# Shaping a Minibinder Against a CarD-like Protein

The starting design was a 90-residue minibinder that lay along a long helix of its target, a CarD-like/TRCF RNAP-interacting domain-containing protein from Eubacteriales. All structures and binding effects described here were computed, and none was measured.

Target sequence: MSKIKAGDIVGRKSHECDLYFKVMDIRTGEDGSDMAMLKGIDHRLIVFCPLDDLVKIRGTDIEAYWQEVFTRNIKQVKKIIERQEHEHAGNIARALGKINEKHD

Starting binder: SVTEKDVKFAKRQFKRMMKQFFKQYFGDDYDFNFDFDNFDFSDLGLSPEQQHRLMLYEIILFVWHAKKFFPDDIDLPSEEEMFEYLDSLN

The binder's first two helices and their connecting loop gathered aromatic side chains around target Ile62, Trp66 and Phe70. Farther along, binder Leu54 and Tyr57 met target Val77, and two loop leucines rested against target Lys78. Each round modified the best design so far, called the template.

## The long loop and its flanking helices

When Q50M was modeled in round 1, the complex was essentially unaffected, and the template was kept. Binder Gln50 had rested on target Ile81, whereas methionine only grazed target Ala89. The binder shifted, and packing gained elsewhere may have offset what was lost.

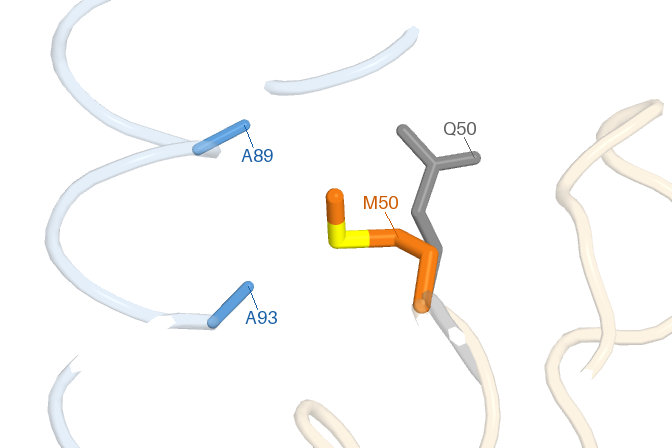
Q50M near target Ala89 and Ala93, with the old binder overlaid on the new pose, the old side chain gray, the new one orange and target residues blue. Here and below, any dashes link polar atoms that lie close in one sampled model; only those that persist from model to model count as bonds in the text.

Engineered into the template in round 2, Q20N/F32N loosened predicted binding. Binder Gln20 had no steady partner, but Phe32 had lain against target Glu63. Losing that ring was a plausible cause, although the variant could not be placed reliably and the mutations were not tested separately.

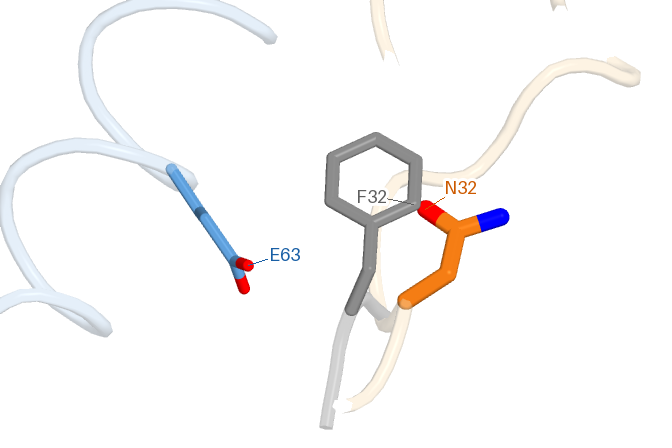
F32N beside target Glu63.

Checked in silico in round 3, Y30F/L54I looked like a downgrade. Binder Tyr30 had hydrogen-bonded to target Glu63 and the backbone of Gly59 and Thr60, while binder Leu54 touched target Val77. Phenylalanine lacks the hydroxyl, and isoleucine branches closer to the backbone than leucine. Either could have mattered, but no dependable structure emerged.

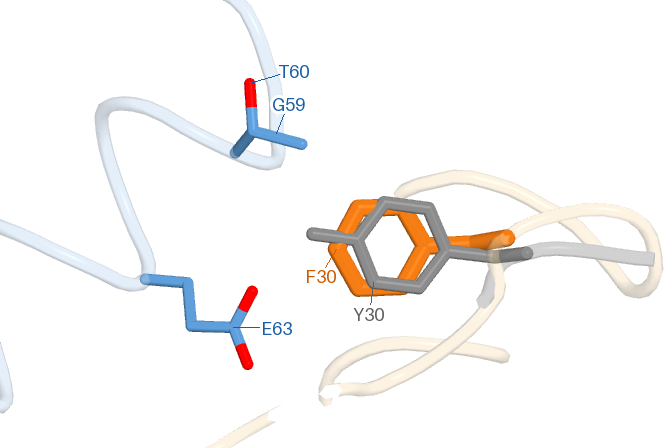
Y30F with target Gly59, Thr60 and Glu63.

Round 4 predicted that if F32Q/A66L was introduced, binding would weaken. The binder again lost the ring against target Glu63, while Ala66, which just brushed target Trp66, grew bulkier. Lost packing or crowding might have been responsible, though the variant's position was uncertain.

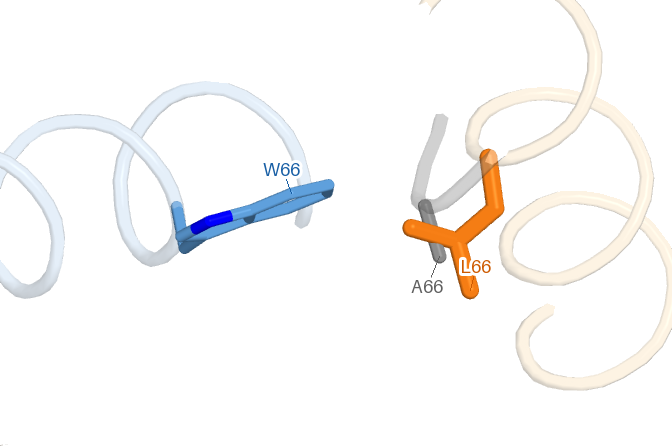
A66L next to target Trp66.

If L44A were made, round 5 predicted, binding would probably be compromised. Binder Leu44 had leaned on target Lys78, whose long hydrocarbon stem offers a nonpolar surface. The model gave no trustworthy arrangement, but this single mutation suggested that alanine was too short to support that part of the loop.

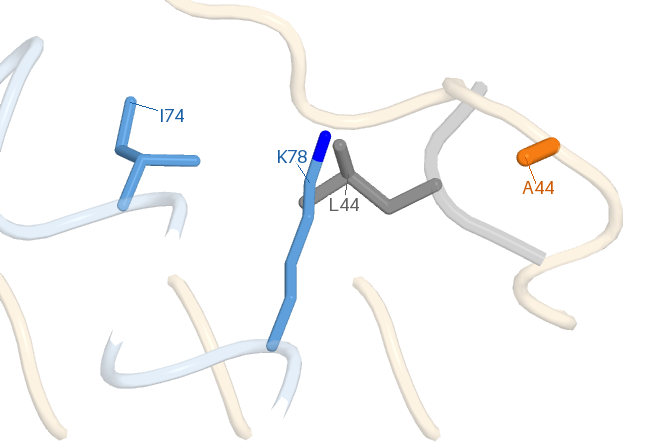
L44A near target Ile74 and Lys78.

When Q13T/L54W was modeled in round 6, the complex was destabilized. Binder Gln13 had made no lasting target contact, whereas Leu54 sat against target Val77. With no reliable pose, the cause stayed open, but both replacements of Leu54 had accompanied declines, hinting that leucine's shape suited the site.

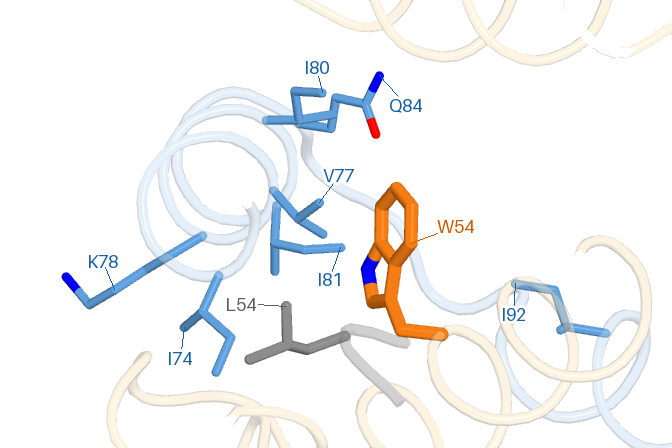
L54W overlaid on the earlier pose, among target Ile74, Val77, Lys78 and Ile81.

## The second and third helices

Engineered into the template in round 7, S42D/H65K tightened predicted binding, and both mutations were carried forward. Binder His65 had touched target Trp66 and Val69. Lysine kept those contacts, added target Tyr65 and formed a salt bridge with target Asp42. Its flexible stem and charged tip seemed well matched to an aromatic patch bordered by an acid. The binder's own position 42 had no steady contact before or after, making Lys65 the likelier, though unproven, contributor.

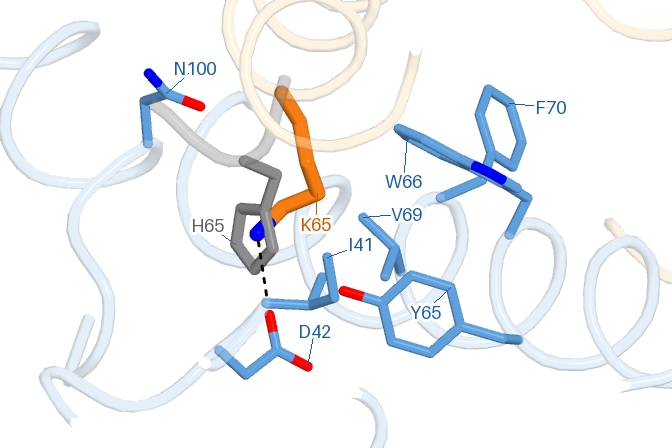
H65K with target Asp42, Tyr65, Trp66 and Val69.

Checked in silico in round 8, F36W/E58S looked like a severe downgrade. Binder Phe36 and Glu58 had both pressed against target Phe70, and Glu58 also hydrogen-bonded to the backbone of target Ile74. Enlarging one residue while shortening the other may have spoiled this fit, although the resulting geometry was unresolved.

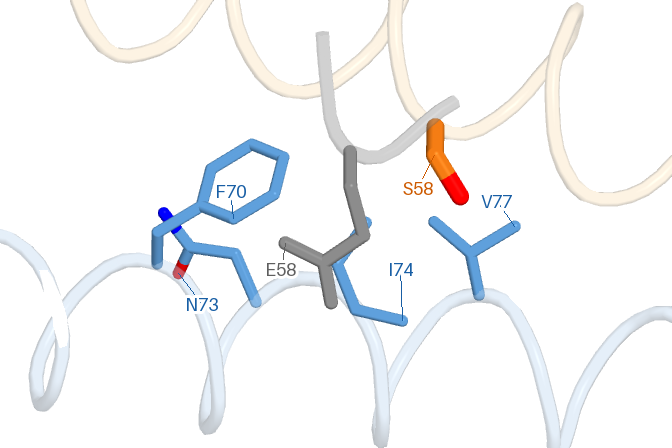
E58S facing target Phe70, Asn73, Ile74 and Val77.

Round 9 predicted that if F70D/L86W was introduced into the binder, binding would weaken greatly. Binder Phe70 had hydrogen-bonded through its backbone to target Lys22, and binder Leu86 had no regular partner. Those contacts did not explain so large a loss, and the variant could not be positioned with confidence. Exchanging a ring for a charge might have disturbed the binder's own packing.

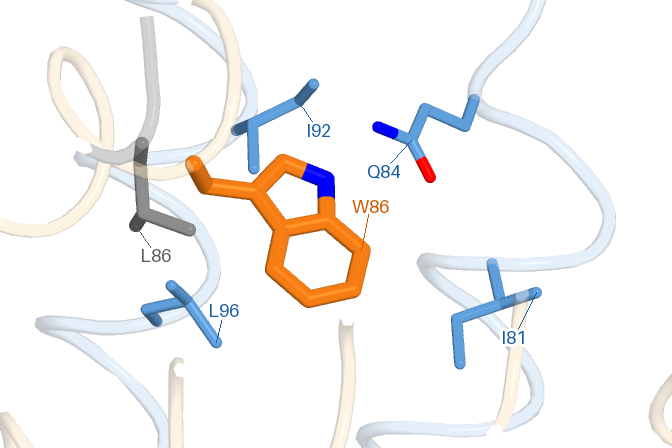
L86W overlaid on the earlier pose, near target Ile81, Gln84, Ile92 and Leu96.

If D87E were made, round 10 predicted, binding would probably be improved, and this variant became the template. Both aspartate and the longer glutamate touched target Ala89, while binder Tyr25 lost its contacts with target Gly7 and Ile9. The contacts offered no clear reason for the gain.

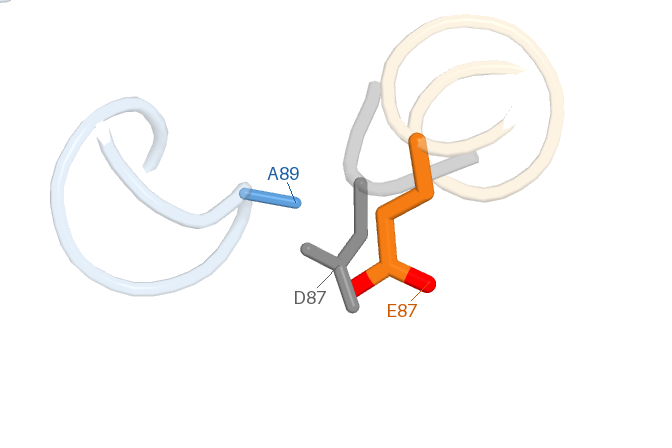
D87E beside target Ala89.

## Aromatic contacts and their polar borders

When F32H/N33H was modeled in round 11, the complex was strongly destabilized. Both binder residues had engaged target Glu63, Phe32 by packing and Asn33 through a backbone hydrogen bond. No convincing pose was found. All three variants that replaced Phe32 with something more polar had fared poorly, suggesting a preference for its hydrophobic ring, although each carried a second mutation.

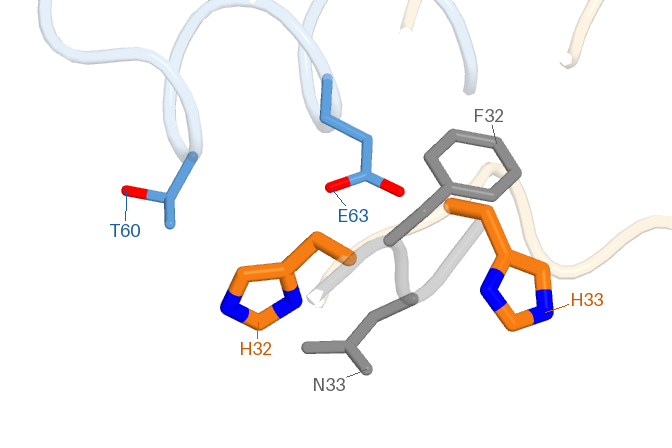
F32H/N33H near target Thr60 and Glu63.

Engineered into the template in round 12, Y57E sharply loosened predicted binding. Binder Tyr57 had nestled among target Val77, Ile80, Ile81, Ile92 and Leu96. The variant's placement was uncertain, but glutamate would remove a broad ring and bring a charge into a nonpolar patch, where little could compensate for stripping away its water.

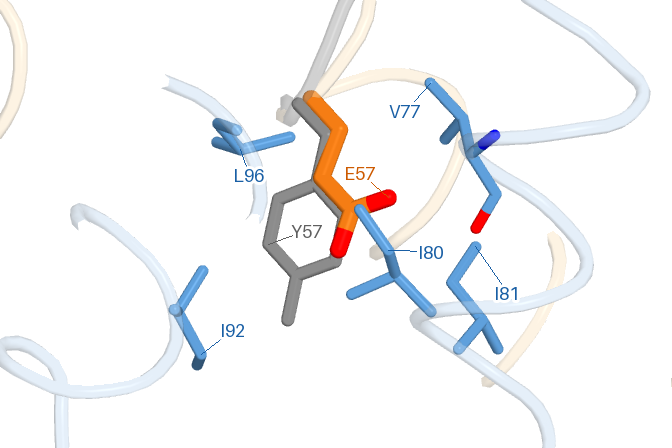
Y57E overlaid on the earlier pose, among target Val77, Ile80, Ile81, Ile92 and Leu96.

Checked in silico in round 13, N38K/K68R looked like a step backward. Binder position 38, previously without a steady partner, gained a hydrogen bond to target Gln67. Binder Lys68 had only skimmed target Lys22, whereas arginine bonded to the backbone of target Ile41 and came close to target Arg44. Repulsion between the two arginines may have outweighed the new hydrogen bonds.

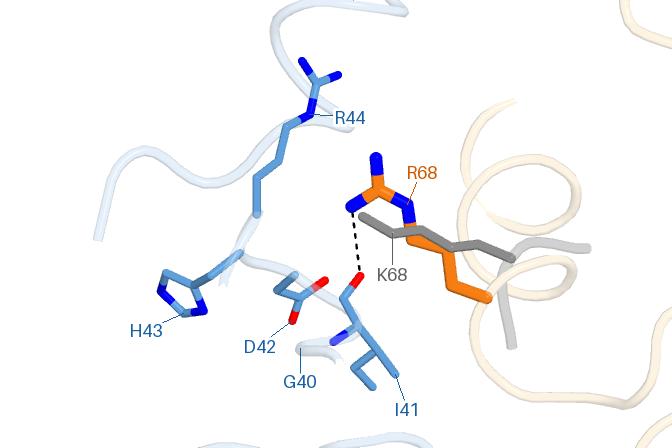
K68R with target Ile41, Asp42 and Arg44.

Round 14 predicted that if F39Y/P71D was introduced, binding would improve greatly, and the pair joined the template. Binder Phe39 had touched target Ile74. Tyrosine kept that contact, spread onto target Phe70 and Thr71, and hydrogen-bonded to target Thr71 and the backbone of Gln67. A hydroxyl-bearing ring plausibly suited this boundary between nonpolar and polar surface.

At binder position 71, proline's glancing contact with target Lys22 became a hydrogen bond from aspartate's backbone. Binder Arg53 and Glu58 also gained bonds to target Gln84 and Asn73, respectively. Neither mutation could be credited alone.

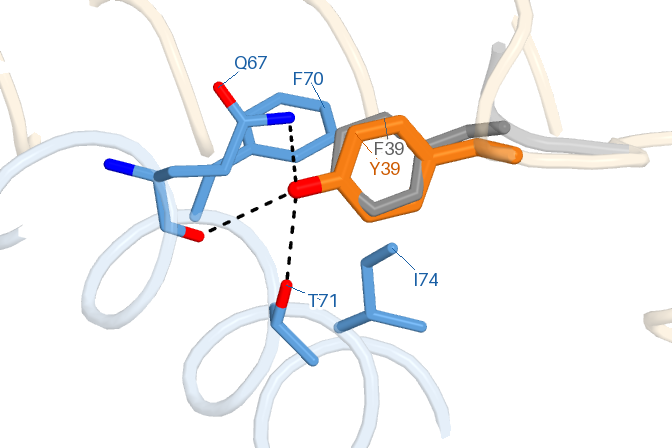
F39Y with target Gln67, Phe70, Thr71 and Ile74.

## Charged residues around the interface

If R53A/E58Q were made, round 15 predicted, binding would probably be compromised. Alanine at binder position 53 still touched target Ile81 but lost the hydrogen bond to target Gln84. Binder Gln58 stayed against target Asn73 but gave up glutamate's packing on target Phe70 and its bonds to Asn73 and the Ile74 backbone. New packing elsewhere, on target Ile92 and Leu96, apparently did not compensate.

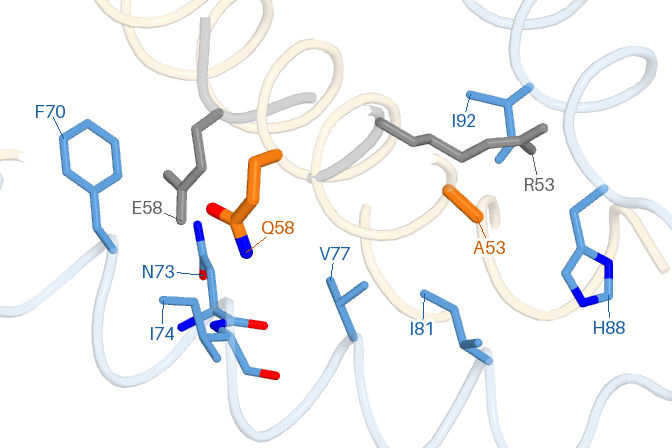
R53A/E58Q along target Phe70, Asn73, Ile74 and Ile81.

When L44I/E79D was modeled in round 16, the complex was destabilized. Binder Ile44 kept its backbone bond to target Lys78 but packed against that lysine instead of target Ile74. Shortening binder Glu79 cost a salt bridge with target Arg72 and a backbone bond with target Asp42, yet left the like charge of Asp42 nearby. Both substitutions were conservative, but shape or reach seemed to matter.

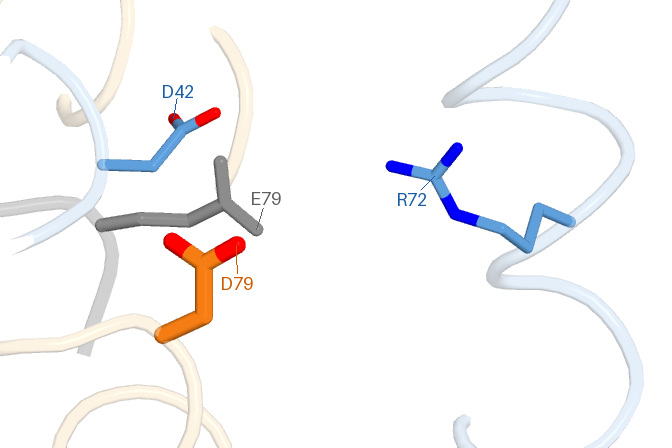
E79D with target Asp42 and Arg72.

Engineered into the template in round 17, Y57T/E81Y greatly loosened predicted binding. Binder Tyr57 had covered target Val77 and Ile81 and hydrogen-bonded to target Gln84, whereas threonine reached only Val77. Binder Glu81 had formed a salt bridge with target Arg44, but tyrosine there found no steady partner. Both losses could have contributed, and the template was kept.

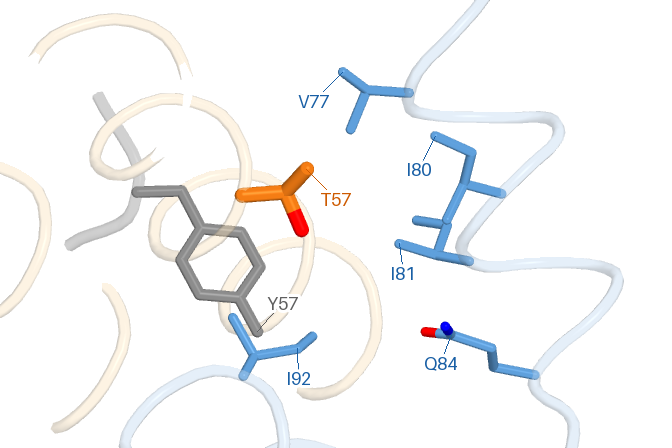
Y57T near target Val77, Ile81 and Gln84.

## The whole interface

The best design was the round 14 template, which carried F39Y/S42D/H65K/P71D/D87E. It was predicted to bind far better than the starting design, and its interface was modeled with confidence.

Final binder: SVTEKDVKFAKRQFKRMMKQFFKQYFGDDYDFNFDFDNYDFDDLGLSPEQQHRLMLYEIILFVWKAKKFFDDDIDLPSEEEMFEYLESLN

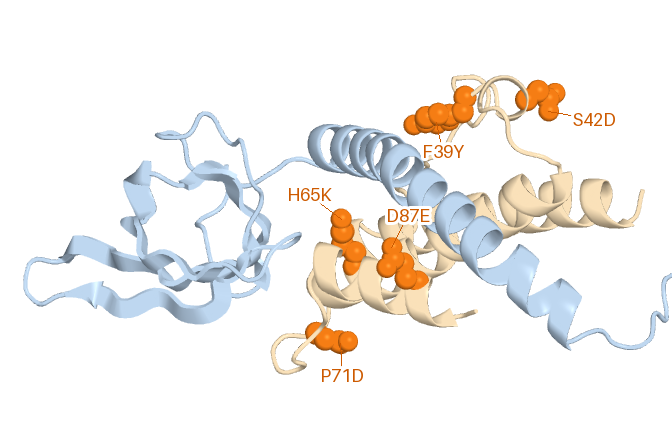
The final complex, with the target pale blue, the binder pale orange and side chains that differ from the start as orange spheres.

The predictions favored a hydrophobic surface along the target's long helix, with binder phenylalanines surrounding target Ile62, Trp66 and Phe70. Single mutations supported a large ring at binder position 57, against target Val77 and Ile81, and leucine over alanine at position 44. They also favored glutamate over aspartate at binder position 87, which paired with target Arg83 in the final model.

Paired mutations pointed, less directly, to side chains that both packed and made polar bonds: binder Tyr39 toward target Thr71, binder Lys65 toward target Asp42, and binder Glu58 toward target Asn73. They also supported keeping binder Tyr30, Phe32 and Leu54, along with glutamates at positions 79 and 81 to meet target Arg72 and Arg44. The predictions argued against shrinking the hydrophobic anchors, placing a charge against the target's Val77 patch, shortening the acids that reached across the interface, or bringing a positive side chain close to target Arg44.